A phenylalanine on one strand of the copper chaperone PCu(A)C from Deinococcus peraridilitoris presents its aromatic ring at the site considered here. The binder is a 67-residue minibinder, and the target sequence shown may be only one domain of the protein.

Target: MAAALAAVSPQASAQVRTPTMSPLQLQPTANGVMLVTTMTPRGAADTLQRAFVARHATNMLLCDPRCKPVNELPLGNPTAFGPSTSHRVIVGGKFQPGQKLHFIMQFASGVSVVEAVVTPNAP

Starting binder: NAKFSEEDFKKDIPELAEVLVKIAKKIDPNGFFKEHKIHSMSNKQILEELKKDSKKDYEKFKKYFEN

Modelled complex:
Amino acid sequence: MAAALAAVSPQASAQVRTPTMSPLQLQPTANGVMLVTTMTPRGAADTLQRAFVARHATNMLLCDPRCKPVNELPLGNPTAFGPSTSHRVIVGGKFQPGQKLHFIMQFASGVSVVEAVVTPNAP
Amino acid sequence: NAKFSEEDFKKDIPELAEVLVKIAKKIDPNGFFKEHKIHSMSNKQILEELKKDSKKDYEKFKKYFEN
Repeated sequence: MAAALAAVSPQASAQVRTPTMSPLQLQPTANGVMLVTTMTPRGAADTLQRAFVARHATNMLLCDPRCKPVNELPLGNPTAFGPSTSHRVIVGGKFQPGQKLHFIMQFASGVSVVEAVVTPNAP
Repeated sequence: NAKFSEEDFKKDIPELAEVLVKIAKKIDPNGFFKEHKIHSMSNKQILEELKKDSKKDYEKFKKYFEN
């Protein structure tokens, strides 16, 4: 009897189904960076309840067409984020091209830690 | 029925963000490669890892993940 018996662990890796996000880029702004992505909830909708980065102020904005700070952002399927959209996340501070930031994003569906990269500012 | 104040949350953000990055890398290490840039966790997973790692951190931060 030569079979190696691998112990089957109880499922320790049930996948949490937060929105997908692509691309994951930070576009420079006058006073910081802005998230550029498309978020696609796993169901029909989700909510971005908080977005934060260590050591930097972060604001969520809803624009129609003027932007105002909000405490949460409703997410349809899909939802675009960026400078020409109604949904914006901005991070204040000074950043270098190629710098990587870890965002903590709390959704109604769960919590994601995402790595986004500051794009070059030069054409 | 808020379980925490926004003032307390803002004070906690620097430490909380660093702790959550560590937990995410532990739970889902392959997600930090360029092709796998998203690490997802449930509130339950976060609370379990906080308790394992530090009773102090668990008691301090659990309120942000309880519902």

All structures are models, and every statement about binding rests on a computed assessment of the interface rather than a measurement. In the starting model, the binder's first helix lies across target Arg50, Phe52, Ala54, Arg55, His102 and Ile104, while a short binder strand pairs with target Val111 to Val113. Each candidate is made from, and compared with, the best design so far, called the template. Mutations always refer to the binder.

Candidate 1 carries p.Met41Glu, in the binder's strand, where methionine makes a backbone hydrogen bond with target Val111. With this mutation, the predicted affinity of the binder for the target falls sharply. Glu41 finds no lasting partner and the binder adopts another pose. Glutamate could form the same backbone bond, so the likely problem is a charged side chain in hydrophobic surroundings.

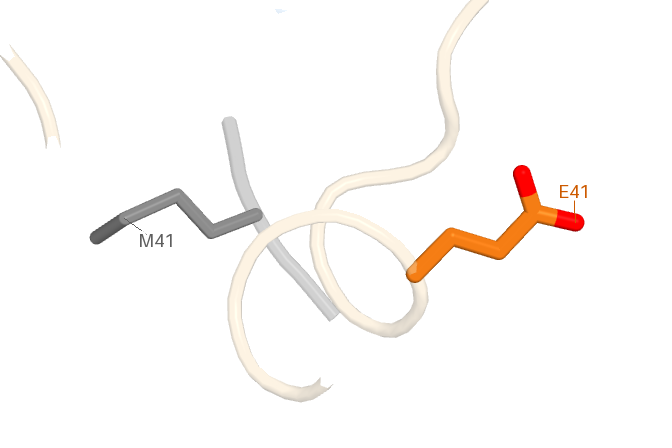
Close-up of p.Met41Glu, with the old side chain in gray and the new in orange; target residues, blue in these views, are too distant to appear here. The close-ups each come from a single predicted structure, whose polar contacts are dashed; the discussion ignores those that don't recur across predictions.

Candidate 2 combines p.Leu16Lys/p.Phe65Trp. Leu16, in the first helix, rests against target Phe52, and Phe65, in the third, grazes target Gln106 and Val111. Against the template, this variant loses heavily on predicted affinity. No reliable bound arrangement emerges. A charge beside the aromatic ring and a bulkier side chain at position 65 are both plausible causes, and the pair cannot separate them.

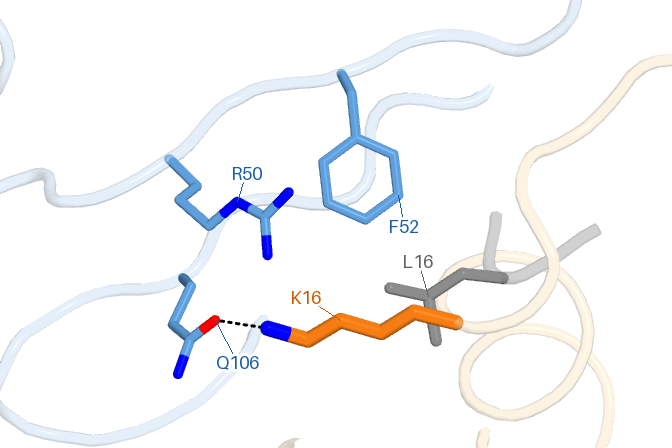
Close-up of p.Leu16Lys with target Arg50, Phe52 and Gln106.

Candidate 3 carries p.Pro14Thr/p.Glu35Lys. Pro14, in the first helix, only brushes target Ala54 and Arg55, and Glu35 sits in a loop without a regular target partner. The pair improves predicted affinity for the target and becomes the template. Thr14 settles against Ala54 and hydrogen-bonds to the backbone of Arg55, while Lys35 stays free of the target. Threonine offers hydrogen-bond donors that proline lacks, which makes it the likelier contributor, although the mutations are not tested apart here.

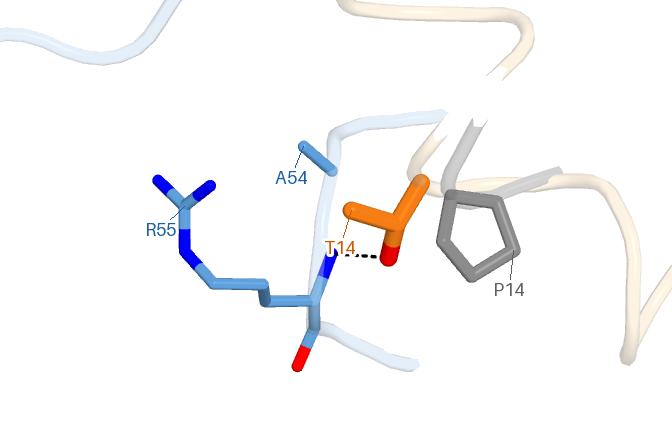
Close-up of p.Pro14Thr with target Ala54 and Arg55.

Candidate 4 carries p.Glu66Leu, near the binder's C terminus, where glutamate has no persistent contact with the target. As far as binding goes, the mutation is predicted to be strongly detrimental. Leu66 meets target Arg55, His56 and Ala57, but in a different pose. An exposed hydrophobic side chain may favor a competing arrangement, so a new contact need not be a gain.

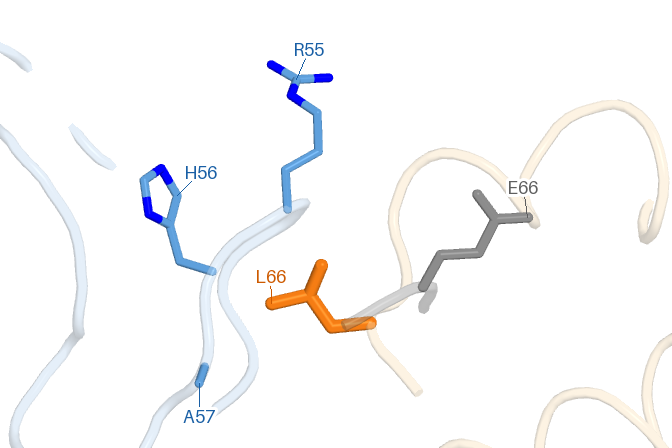
Close-up of p.Glu66Leu with target Arg55, His56 and Ala57.

Candidate 5 carries p.His39Tyr, in the binder's strand, where histidine pairs with target Val113 through a backbone hydrogen bond. With tyrosine here, the computed affinity drops steeply. The model cannot place the binder with confidence. The larger ring may be awkward beside the paired strands, but a backbone contact alone does not explain the side-chain preference.

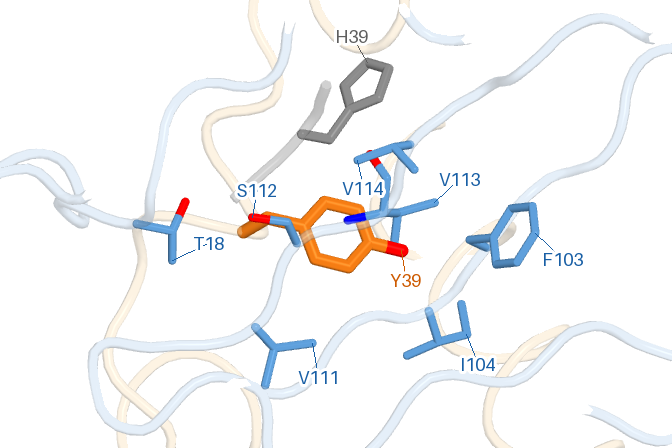
Close-up of p.His39Tyr with target Thr18, Phe103, Ile104 and Val111 to Val114.

Candidate 6 carries p.Asp8Glu, at a first-helix position that does not consistently reach the target. Against the template, the variant roughly ties on predicted affinity and is not kept. Glu8 is likewise out of contact, and lengthening a side chain there while keeping its charge presumably changes little.

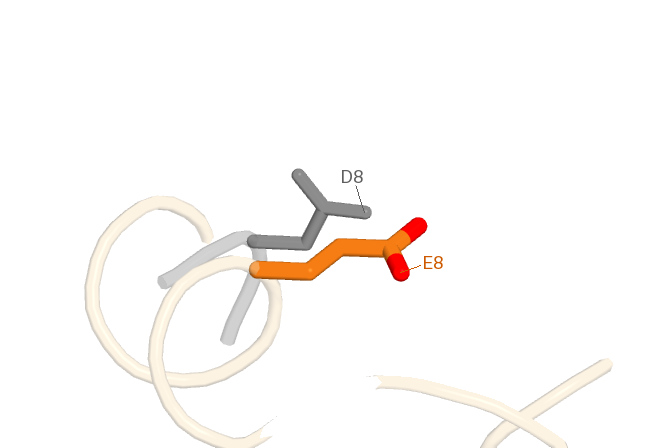
Close-up of p.Asp8Glu, with no target residue near enough to draw.

Candidate 7 carries p.Thr14Lys, replacing the threonine that touches target Ala54 and bonds to the Arg55 backbone. The mutation greatly weakens predicted affinity for the target. Lys14 holds no stable contact and the binder docks differently. A long, positive side chain probably cannot reproduce threonine's close fit, and it may be repelled by Arg55.

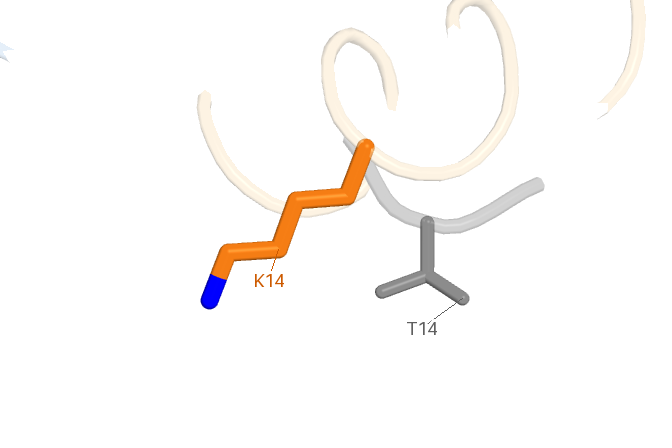
Close-up of p.Thr14Lys, with no target residue within drawing range.

Candidate 8 carries p.Leu20Lys, in the first helix, where leucine lies against target Ile104. For binding, this is expected to be highly detrimental. No dependable complex is obtained. The likely reason is that a good match between aliphatic side chains gives way to a charge that is costly to bury.

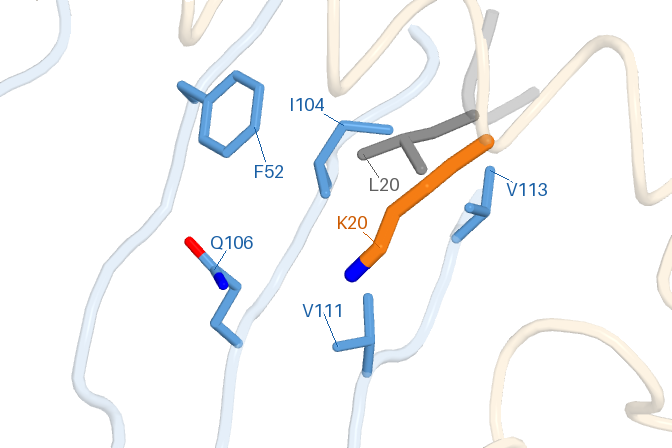
Close-up of p.Leu20Lys with target Phe52, Ile104, Gln106, Val111 and Val113.

Candidate 9 carries p.Val21Ile, one residue along the helix, where valine contacts target His102. With isoleucine, the modelled affinity falls markedly. The binder's placement becomes uncertain. Since the mutation adds just one carbon and keeps the hydrophobic character, the space beside His102 may be tightly limited.

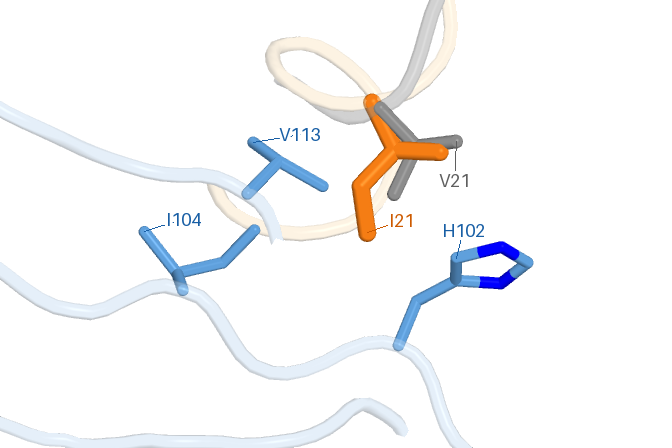
Close-up of p.Val21Ile with target His102, Ile104 and Val113.

Candidate 10 carries p.Phe65Leu, in the third helix, where the ring makes only glancing contact with target Gln106. Against the template, the variant loses by a wide margin on predicted affinity, and no trustworthy pose is found. So slight a contact hardly explains the loss. Phenylalanine may instead fill a space of particular shape that supports the binder's fold, which would also fit the tryptophan result in candidate 2.

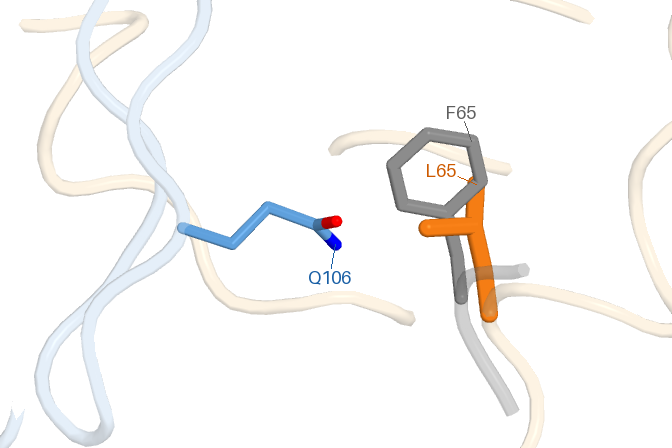
Close-up of p.Phe65Leu with target Gln106.

Candidate 11 combines p.Ile27Val/p.His39Tyr. Ile27, in the first helix, has no regular target partner, and His39 makes the backbone bond to target Val113. The pair weakens predicted affinity for the target. Val27 remains out of contact, while in a shifted pose Tyr39 touches target Gln49, makes a backbone hydrogen bond to Arg50 and bonds to Glu72. Binder Phe4 loses target Arg50, and binder Ile38 loses target Leu24. The new polar contacts apparently do not repay the disruption of the original interface.

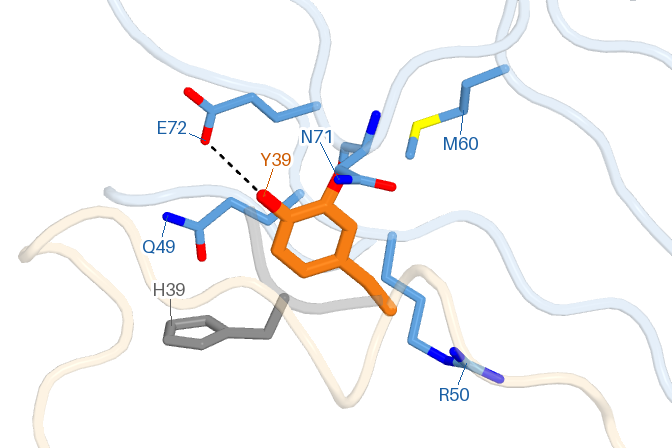
Close-up of p.His39Tyr with target Gln49, Arg50, Met60, Asn71 and Glu72.

Candidate 12 carries p.Tyr64Phe, in the third helix, where tyrosine is linked to target Gln106 by a hydrogen bond involving backbone. As far as binding goes, the mutation is predicted to be severely detrimental. The model settles on no credible complex. Only the hydroxyl is removed, suggesting that this group helps to secure the helix, either against the target or within the binder.

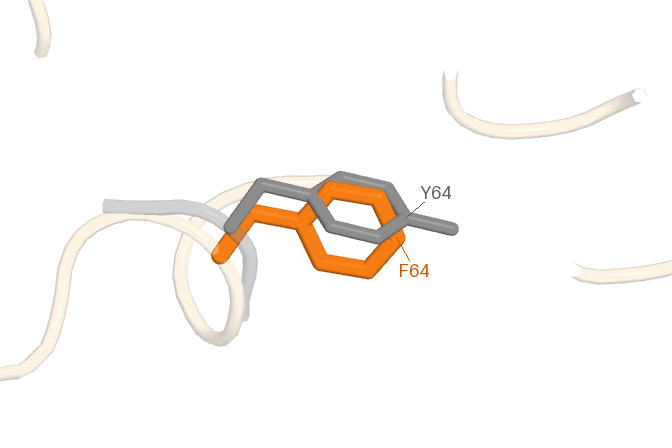
Close-up of p.Tyr64Phe, with no target residue drawn.

Candidate 13 carries p.Val21Leu/p.Ala24Ser, in the first helix, where Val21 touches target His102 and Ala24 touches target Val113. With both mutations, predicted affinity falls a long way. In a new pose, Leu21 lies against target Val111 and Ser24 skims target Gln106. Crowding at position 21 would agree with candidate 9, but a polar hydroxyl facing Val113 could also contribute.

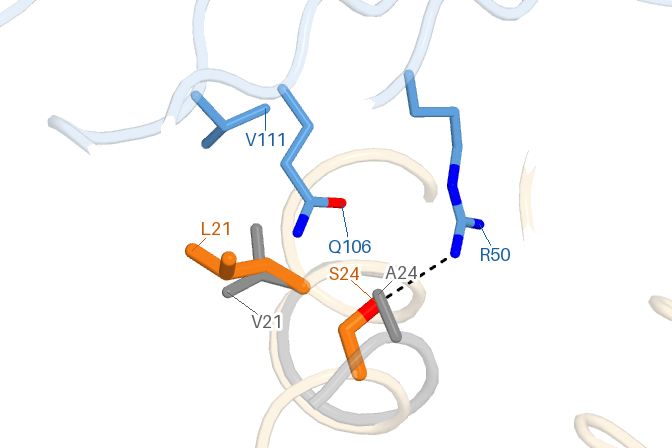
Close-up of p.Val21Leu/p.Ala24Ser with target Arg50, Gln106 and Val111.

Candidate 14 carries p.Phe9Tyr, early in the first helix, where the ring leans on target Arg50 and Phe52. Against the template, the variant loses on computed affinity. The binder is repositioned, with Tyr9 beside target His102. The original niche probably suits a plain aromatic ring and lacks either room or a partner for the hydroxyl.

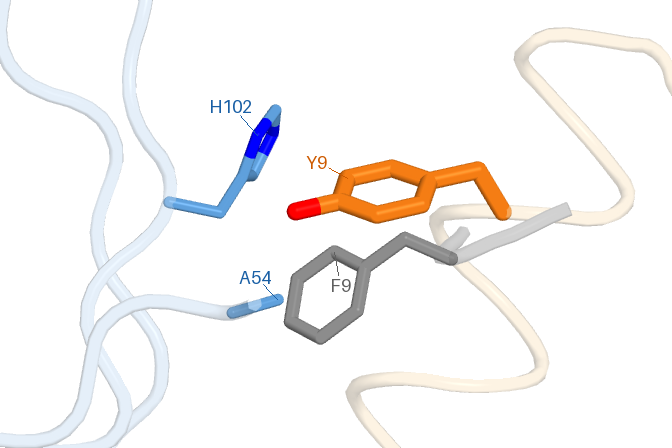
Close-up of p.Phe9Tyr with target Ala54 and His102.

Candidate 15 combines p.Ala24Arg/p.Ser40Asn. Ala24 contacts target Val113, while Ser40, in the binder's strand, nestles against target Val16 and Thr18 and hydrogen-bonds to Thr18 and Ser112. The pair lowers predicted affinity for the target. In a different pose, Arg24 touches target Gln49 and forms a salt bridge with Glu72, but also approaches the like charge of Arg50. Asn40 only brushes target Thr58 to Met60, Val70 and Asn71. Either larger side chain could have outgrown its original site.

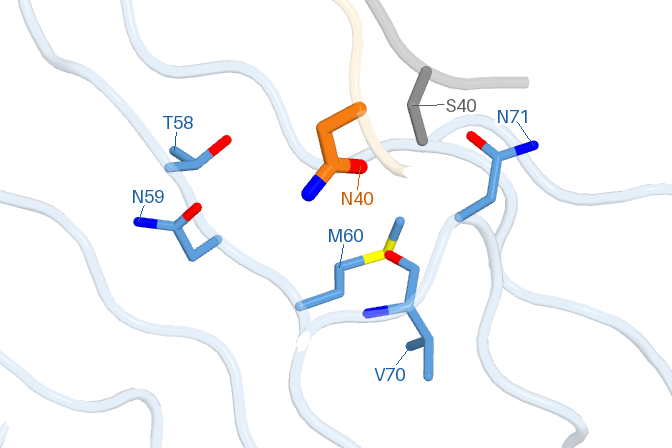
Close-up of p.Ser40Asn with target Thr58, Asn59, Met60, Val70 and Asn71.

Candidate 16 carries p.Phe33Ser, in the loop before the binder's strand, where phenylalanine has no sustained contact with the target. For binding, the mutation is predicted to be beneficial, and the variant becomes the template. Ser33 does not engage the target either, but binder Phe32 gains contacts with target Val114 and Glu115, and binder Lys37 reaches target Leu24. The effect seems indirect: removing the bulky ring may let the loop settle closer to the target.

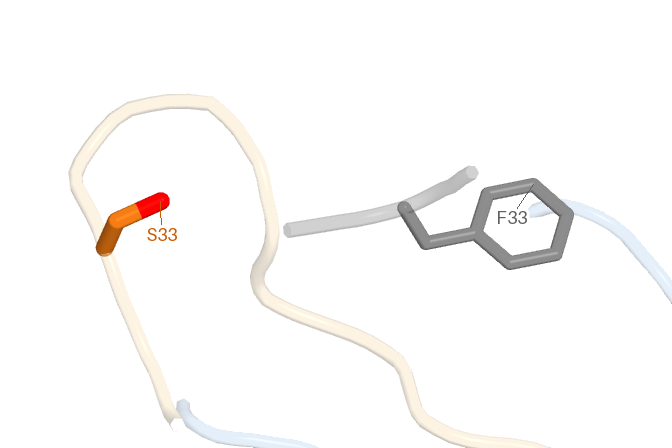
Close-up of p.Phe33Ser, with no target residue close enough to show.

Candidate 17 carries p.Thr14Pro/p.His39Tyr. Thr14 contacts target Ala54 and Arg55 and bonds to the latter's backbone, while His39 pairs with target Val113. With these mutations, the expected affinity falls sharply. Pro14 retains only a faint contact with Ala54, whereas Tyr39 keeps the backbone bond to Val113, so tyrosine does not necessarily break the pairing. Losing threonine's hydrogen bond is a plausible cost, but p.His39Tyr is unfavorable alone in candidate 5, and the blame cannot be divided.

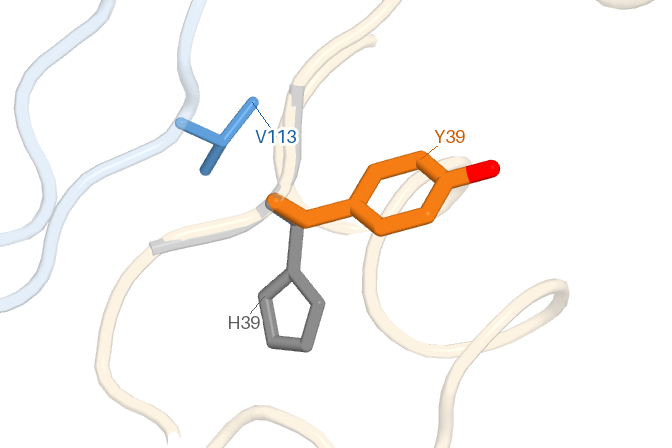
Close-up of p.His39Tyr with target Val113.

Candidate 18 combines p.Ile13Gly/p.Ala17Glu, in the first helix. Both original residues touch target Phe52, and Ala17 also meets target Ala54. Against the template, the variant loses badly on predicted affinity. Gly13 hardly reaches Phe52 and Ala54, while Glu17 contacts Ala54 and hydrogen-bonds to target His102. Binder Thr14 loses its Ala54 contact and its bond to Arg55, and the salt bridge from binder Glu18 to target Arg55 disappears. Together, the mutations probably uncover Phe52 and unseat this stretch of helix.

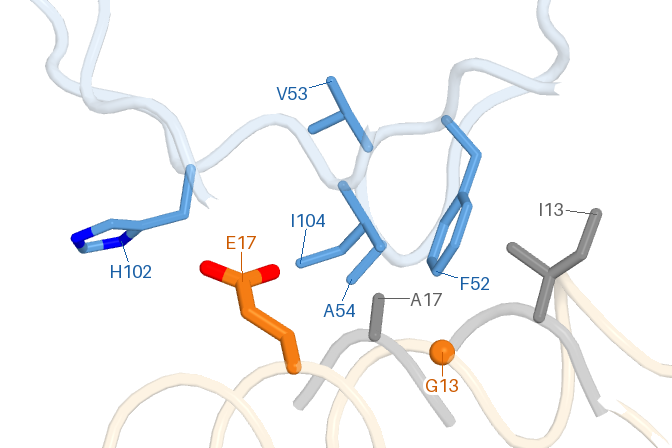
Close-up of p.Ile13Gly/p.Ala17Glu with target Phe52, Val53, Ala54, His102 and Ile104.

Candidate 19 carries p.Ala17Pro/p.Leu20Asn, replacing the alanine against target Phe52 and Ala54 and the leucine against target Ile104. The pair greatly weakens predicted affinity for the target, and no convincing bound structure results. Proline tends to distort a helix from within, and asparagine is a poor partner for isoleucine, so either could be responsible.

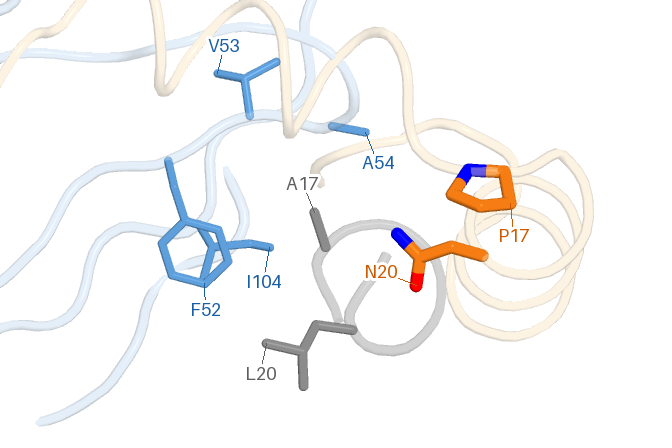
Close-up of p.Ala17Pro/p.Leu20Asn with target Phe52, Val53, Ala54 and Ile104.

The best design overall is candidate 16, which carries p.Pro14Thr/p.Phe33Ser/p.Glu35Lys relative to the start. Its interface is modelled with confidence, and its predicted binding is far better than that of the starting binder.

Final binder: NAKFSEEDFKKDITELAEVLVKIAKKIDPNGFSKKHKIHSMSNKQILEELKKDSKKDYEKFKKYFEN

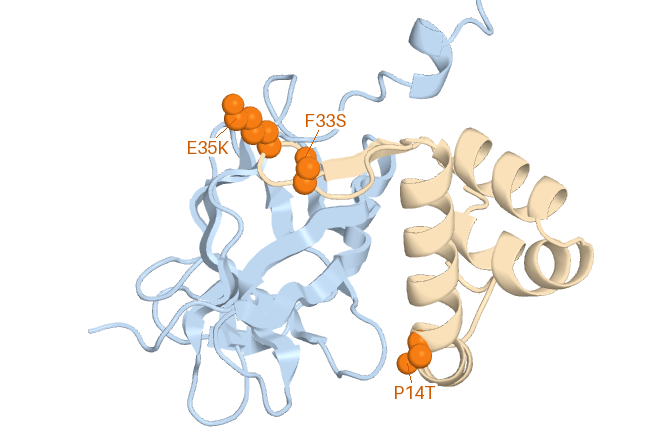
The whole final complex, with the target in pale blue, the binder in pale orange and the side chains that differ from the start as orange spheres.

For this target, the predictions favor a helix with a closely fitted hydrophobic face. Binder Phe9, Ile13, Leu16 and Ala17 surround target Phe52, Leu20 covers target Ile104, and the compact Val21 and Ala24 meet target His102 and Val113. At the margins, binder Glu6 and Glu18 form salt bridges with target Arg50 and Arg55, and a small hydrogen-bonding residue, Thr14, suits the Arg55 backbone.

The models also favor strand pairing along the target's edge, with binder Lys37, His39 and Met41 making backbone bonds to target Glu115, Val113 and Val111. Lys37 adds a salt bridge to Glu115, Ile38 supplies hydrophobic contact with target Met21, Leu24 and Val114, and the small hydroxyl side chain of Ser40 sits by target Thr18 and Ser112. In the binder's loop, serine is preferred to phenylalanine at position 33, beside the contacting Phe32, and in the third helix Tyr64 and Phe65 are best retained.

The predictions disfavor charge or polarity on the hydrophobic face, lysine at position 14, extra bulk at 21, tyrosine at 9 or 39, glutamate at 41 and leucine at 66. They also argue against seeking new contacts that come at the price of the established pose.